# Exploring a minibinder interface with an Arm DNA-binding domain

The target is an Arm DNA-binding domain-containing protein from Aeromonadaceae, and the sequence used here may be just one domain of it. The binder is a minibinder of 84 residues.

Target sequence: MGSIRSREGKLFFDFHYQMIRCREQTLLKDTKLNRCKLEKIMGEIDGAIRLGRFIYRDYFPNSKRCAQFDQCDVATQQLIASQPESPSLISNMCHRRCKNDPLTPE

Starting binder sequence: GEFEIEEEEVVGRIGNLITIRFRLKSGRTIWINVMRLPDEPDDSAEGYVLWTSIDVEDEEDRRFINRLPDKIMERAIEIYKELQ

The site on the target includes a strand running through R23, E24 and Q25 into a loop bearing L27 and L28. Around it lie a helix carrying L33, K37 and I41, the stretch from D58 to K64, and a helix carrying I90. The binder meets this surface largely with its strands and their connecting loops.

All structures and effects described here are predictions from a structural model, and none has been verified by experiment. Each candidate is built on the best design so far and compared with it. Substitutions always refer to the binder.

## Candidate 1: T19S+E46Y+L50W

Here is the call for T19S+E46Y+L50W: predicted binding is down. In the binder's fourth strand, L50 lies against target L27 and forms a backbone hydrogen bond with it, whereas W50 loses both interactions and touches target L28. In the preceding loop, Y46 keeps contact with target L33 but loses the backbone hydrogen bond to K37. In the second strand, S19 gives up target P61 and only grazes D58.

The lost hydrogen bonds are a plausible cost, but no single substitution can be blamed. The starting design stays.

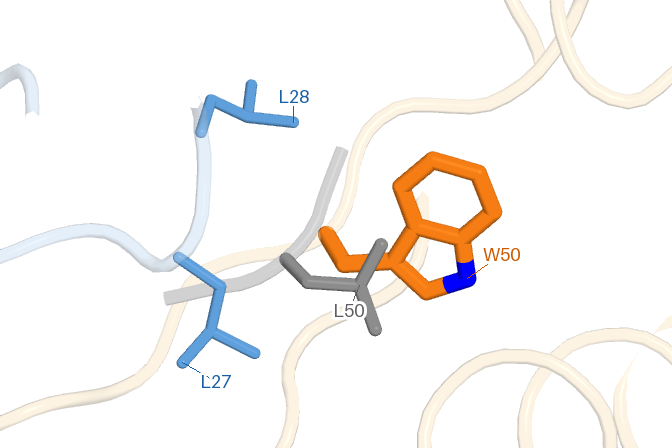
L50W beside target L27 and L28, with the old side chain in gray, the new one in orange and target residues in blue. Each close-up shows one of several predicted models, with close polar atoms joined by dashes; only those that persist from model to model count as bonds in the text.

## Candidate 2: L17A

L17A, compared with the best design so far, produces looser predicted binding. L17, in the binder's second strand, brushes target D58, Y59 and I90, while alanine makes no steady contact. Binder W51 also loses target F13. Even light contact from a larger hydrophobic side chain seems useful here, and leucine stays.

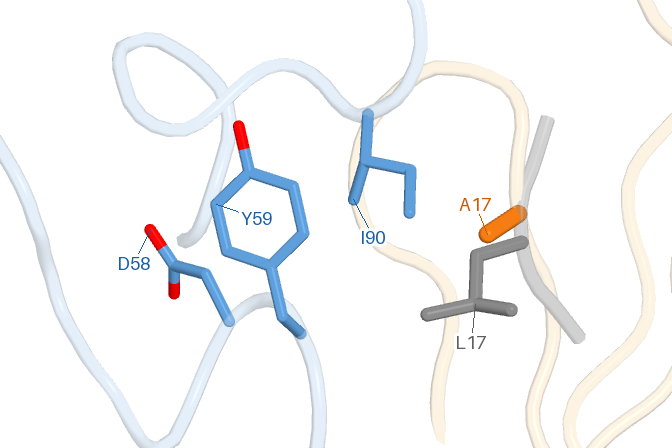
L17A with target D58, Y59 and I90.

## Candidate 3: V56P

The V56P variant is predicted to bind better than the best design so far. In the loop after the fourth strand, proline keeps valine's contacts with target F12, R23, E24 and Q25, but loses a backbone hydrogen bond to R7. Nearby, binder I54 gains a backbone hydrogen bond with target Q25, while binder M35 loses touch with target I41.

Proline restricts the backbone, so it may hold the loop in a shape that suits the target's strand. V56P is carried forward.

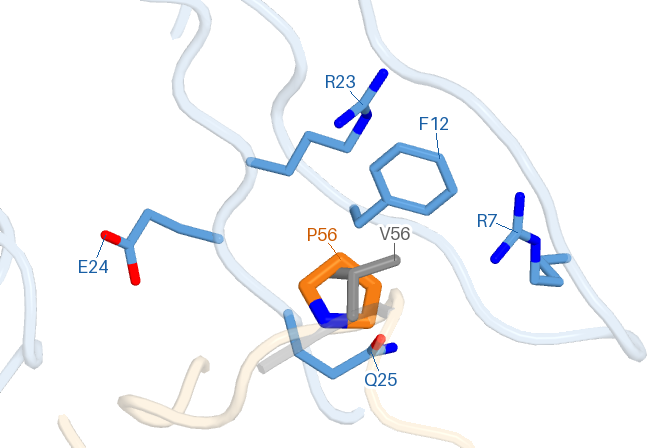
V56P with target R7, F12, R23, E24 and Q25.

## Candidate 4: I14K

For I14K, the call is that predicted binding goes up. Both side chains rest against target D58 from the binder's first strand. Binder M35 regains target I41, although hydrogen bonds from binder S53 to target S63 and binder I54 to target Q25 disappear.

A positive side chain is a more natural neighbour for aspartate than a hydrophobic one, which may explain the gain. I14K joins V56P.

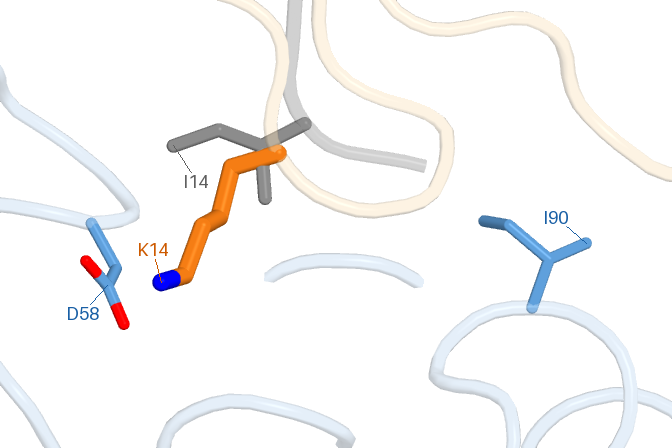
I14K with target D58 and I90.

## Candidate 5: D58R

D58R yields modelled binding about equal to that of the best design so far. The binder's own D58, a loop residue, only skims target K64, and arginine places a like charge near that lysine. Binder D55 gains contact with K64, while binder P56 loses target F12. The flexible side chains may have room to avoid serious repulsion. The substitution is not kept.

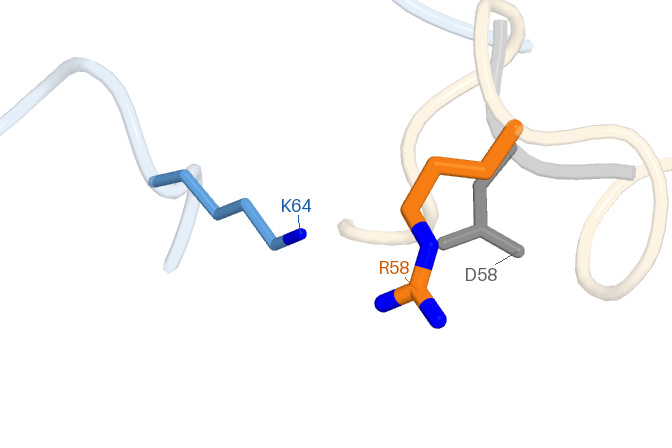
Binder D58R with target K64.

## Candidate 6: N16Q+E40Y+L50F

Set against the best design so far, N16Q+E40Y+L50F is judged a better binder in the model. F50 preserves the backbone hydrogen bond and side-chain contact with target L27, and also reaches L28. Loop residue Y40 trades a salt bridge with target K40 for contact with target L33 and K37. Q16, in another loop, grazes target S91 as well as I90. Binder W51 loses a contact with target Y59.

The new aromatic rings plausibly cover more nonpolar surface, but the credit belongs to the set. All three substitutions are carried forward.

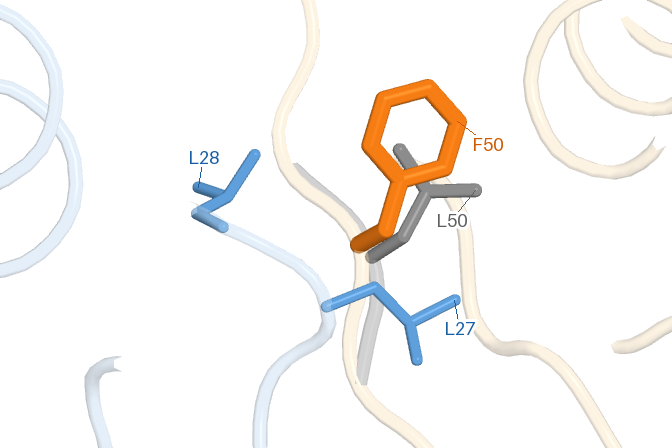
L50F with target L27 and L28.

## Candidate 7: G12R

The call for G12R is that predicted binding is flat. G12, in the first strand, has no steady target contact. Arginine forms a salt bridge with target D58 and lies against P61, while binder E57 loses its salt bridge with target R7. Exposed ion pairs often give little net benefit because they compete with water, which may apply here. Glycine stays.

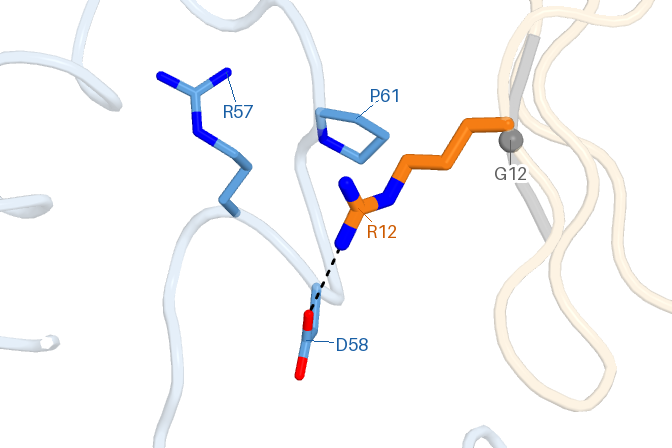
G12R with target R57, D58 and P61.

## Candidate 8: L17I

L17I gives about the same computed binding as the best design so far. In the current design, L17 sits against target Y59 and I90, and isoleucine keeps only Y59. Binder P56 also loses target E24. Together with the alanine result, this suggests that hydrophobic bulk matters more than exact shape at position 17. Leucine stays.

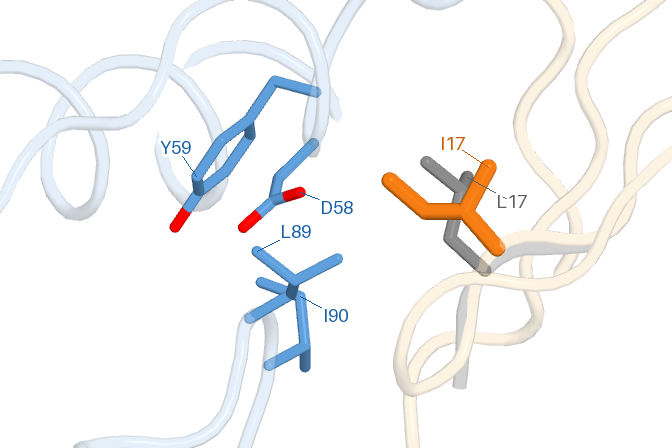
L17I with target D58, Y59, L89 and I90.

## Candidate 9: Y48W

The Y48W variant is judged equivalent in predicted binding. This fourth-strand position hydrogen bonds to target K37 through its backbone, and tryptophan does the same. The salt bridge from binder E57 to target R7 drops out. The larger ring finds no new target contact and is not kept.

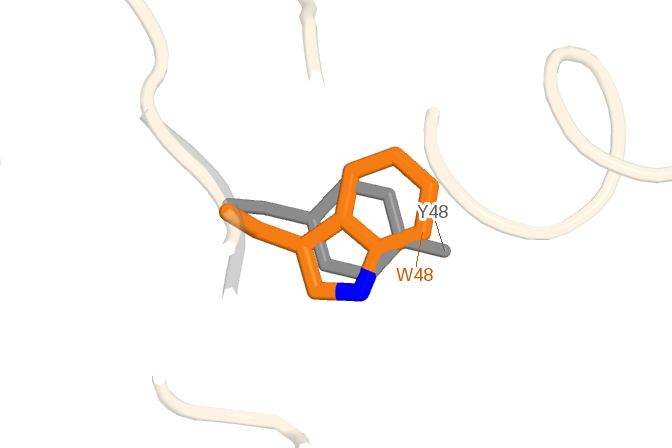
Y48W, with no target residue close enough to be drawn.

## Candidate 10: Y48E

Here is the call for Y48E: expected binding is flat. The backbone hydrogen bond to target K37 persists, but glutamate forms no salt bridge with that lysine. Binder F50 loses target L28, and binder T52 loses its contact with target L27. An aromatic ring appears unnecessary at position 48, though the charge brings no advantage. Tyrosine stays.

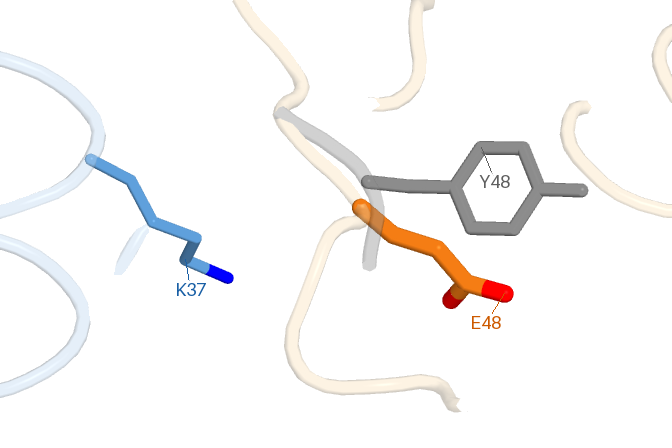
Y48E with target K37.

## Candidate 11: G12R+E57D+I65V

G12R+E57D+I65V, compared with the best design so far, produces equivalent predicted binding. R12 again reaches target D58 and P61. In the loop at position 57, aspartate keeps the salt bridge with target R23 and swaps target R7 for target R65 as a partner. In the binder's first helix, V65 touches target Q25 where isoleucine touches L27. The contacts are rearranged with no evident net gain, and the set is not kept.

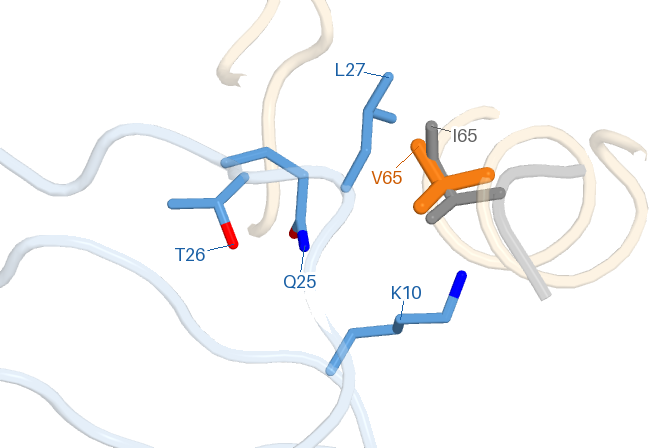
Binder I65V with target K10, Q25, T26 and L27.

## Candidate 12: Q16E

The Q16E variant comes out level with the best design so far in modelled binding. Q16 lightly touches target I90 and S91, and glutamate retains only the slight contact with I90. Elsewhere, binder T52, P56 and E57 lose side-chain contacts with target Q25, F12 and R7, respectively. Position 16 seems peripheral enough to accept a charge. Glutamine stays.

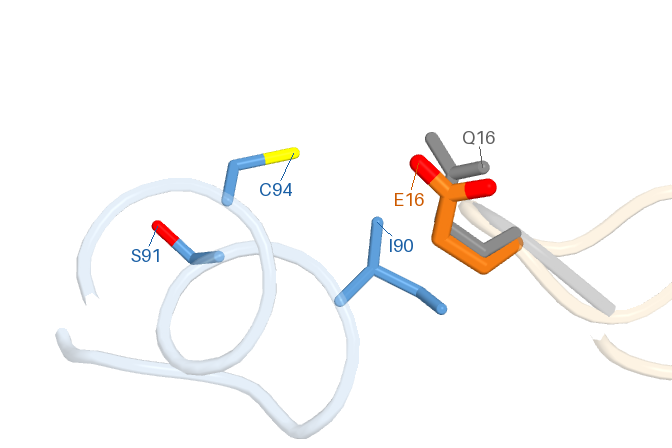
Q16E with target I90, S91 and C94.

## Candidate 13: D55E

For D55E, predicted binding is flat. Loop residue D55 lies against target K64 and forms a salt bridge with it. The longer glutamate only brushes target R23, K64 and R65, and the bridge from binder E57 to target R7 also goes. A negative charge near this basic patch may serve as well as a specific pairing. Aspartate stays.

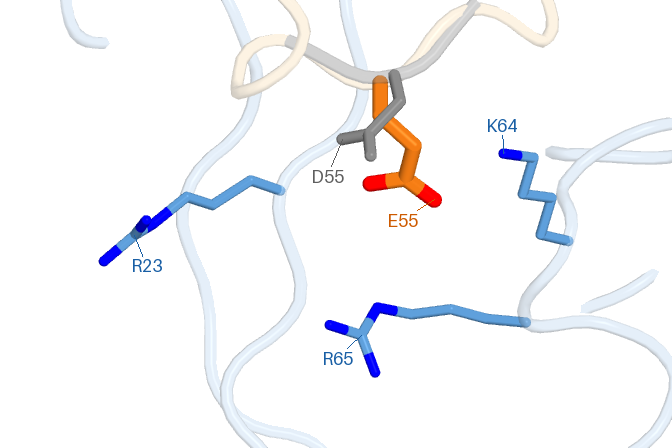
D55E with target R23, K64 and R65.

## Candidate 14: F50H

F50H produces far looser predicted binding than the best design so far. Histidine still touches target L27 and L28, but the backbone hydrogen bond with L27 is gone. Its polar ring is probably a poor partner for the leucines and may unsettle the strand pairing.

Leucine and phenylalanine both support that bond, while histidine and the tryptophan of candidate 1 do not. This suggests a need for a nonpolar side chain of suitable size. Phenylalanine stays.

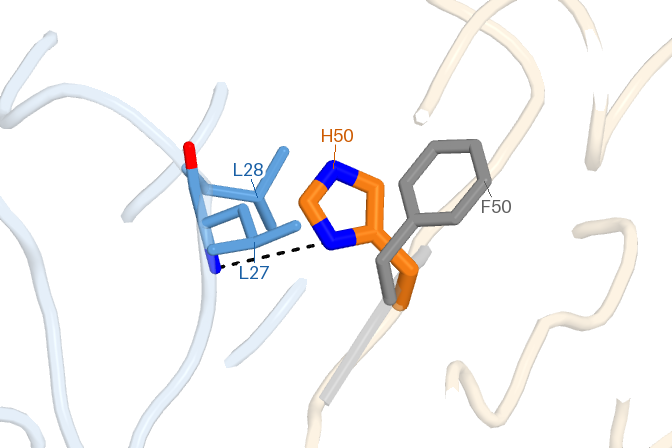
F50H with target L27 and L28.

## Candidate 15: Y48I

The Y48I variant is judged worse in predicted binding. The backbone hydrogen bond to target K37 remains, so the contacts do not explain the drop. Unlike tyrosine, tryptophan and glutamate, isoleucine branches right next to the backbone, which might disturb the binder's local shape. Tyrosine stays.

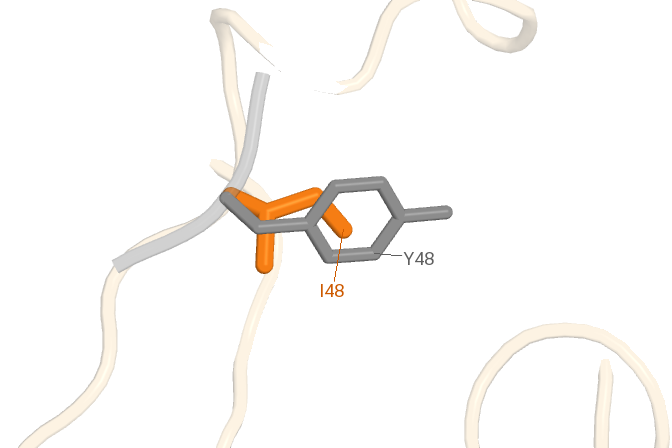
Y48I, with no target residue near enough to appear.

## Candidate 16: T19V

The call for T19V is that computed binding is down. Valine rests against target P61 just as threonine does, but binder L17 loses target Y59 and binder E57 loses target R7. The side chains are similar in shape, so threonine's hydroxyl may help position this strand. Serine, which has a hydroxyl, loses P61 in candidate 1, hinting that the methyl group matters too, although other substitutions cloud that comparison. Threonine stays.

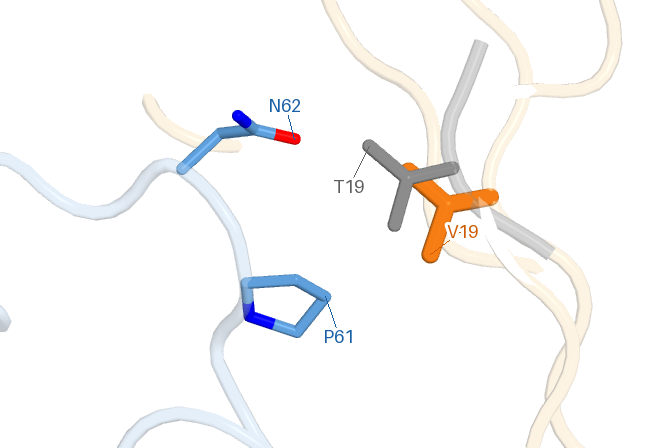
T19V with target P61 and N62.

## Candidate 17: I54R

I54R leaves predicted binding about where the best design so far has it. Both isoleucine and arginine make only glancing contact with target Q25 from this loop, and the salt bridge from binder E57 to target R7 is lost. The side chain probably contributes little to the interface. Isoleucine stays.

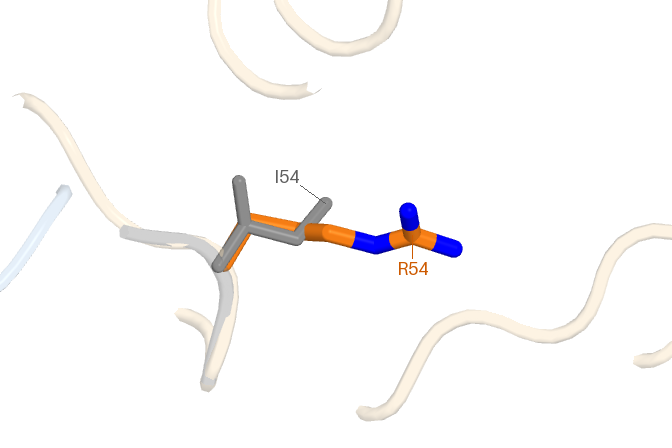
I54R, with no target residue close enough to be shown.

## Candidate 18: E57K

The E57K variant is judged equivalent in modelled binding. Lysine still lies against target R23, but the salt bridges with target R7 and R23 give way to a like charge near R23. Binder S53 gains a hydrogen bond to the backbone of target N62. That bond may compensate, or the salt bridges may simply be worth little. Glutamate stays.

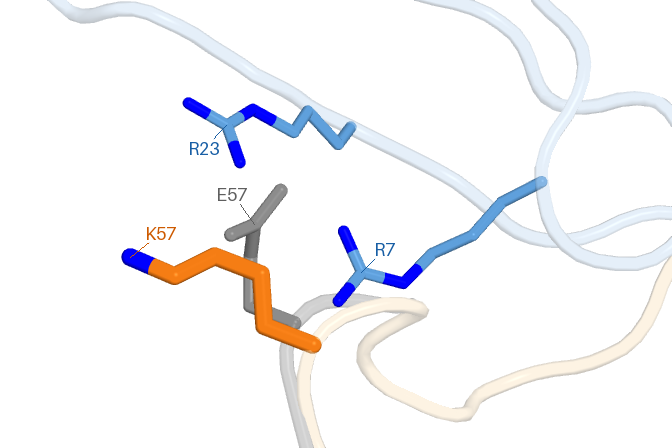
E57K with target R7 and R23.

## Candidate 19: I65V

Here is the call for I65V alone: predicted binding is flat. As in candidate 11, the shorter side chain leaves target L27 and touches Q25. Binder E57 also loses its bridge to target R7. Other binder residues surround L27, which may make this contact dispensable. Isoleucine stays.

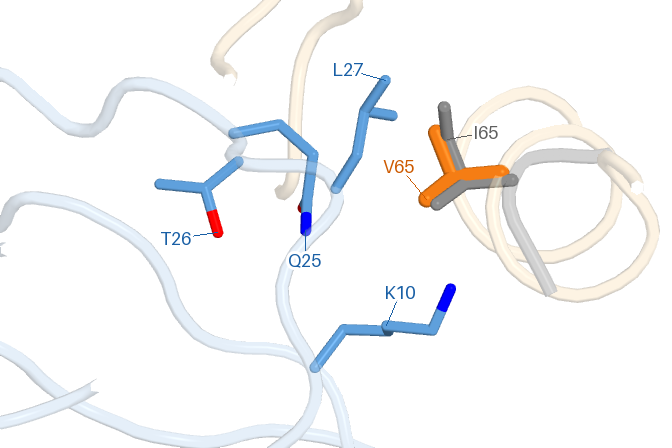
Binder I65V on its own, with target K10, Q25, T26 and L27.

## The resulting design

The best design overall is candidate 6, which carries I14K+N16Q+E40Y+L50F+V56P. It is predicted to bind far better than the starting design, and its interface is modelled with confidence.

Final binder sequence: GEFEIEEEEVVGRKGQLITIRFRLKSGRTIWINVMRLPDYPDDSAEGYVFWTSIDPEDEEDRRFINRLPDKIMERAIEIYKELQ

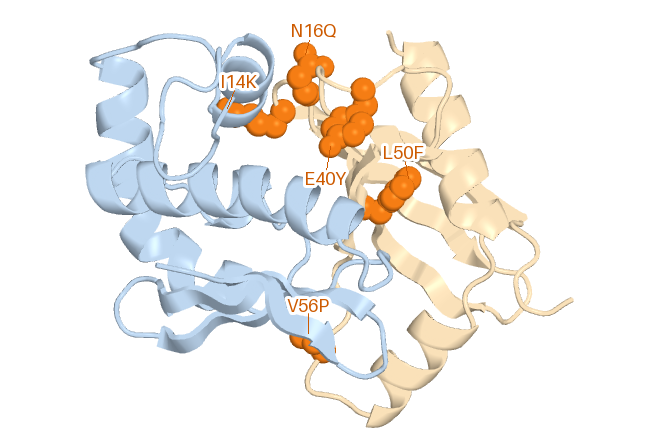
The whole final complex, with the target in pale blue, the binder in pale orange and side chains that differ from the start as orange spheres.

## What this target wants from a binder

The predictions favor an interface built on the binder's fourth strand, where F50 and T52 pair their backbones with target L27 and Q25. Position 50 does best with a nonpolar side chain, and the best design has phenylalanine covering target L27 and L28. Binder V49 contacts target L28, K37 and L38, while W51 sits among target F13, T26, I41 and F60. Both look central, though neither is varied here.

Around that strand, the predictions favor proline at binder position 56, against target F12 and R23 to Q25, and lysine at 14, which forms a salt bridge with target D58 in the final model. They also favor leucine or isoleucine at 17, near target Y59, and threonine at 19, against target P61. Tyrosine at 40 covers target L33 and K37, but is supported only as part of a set.

The tested changes at binder positions 12, 54, 55, 57, 58 and 65, along with Q16E, make little predicted difference, so adding salt bridges at the rim looks unpromising. The substitutions to avoid are histidine at 50 above all, then alanine at 17, valine at 19 and isoleucine at 48. More broadly, the predictions favor side chains that cover the target's nonpolar surface while leaving the backbone pairing with target L27 intact.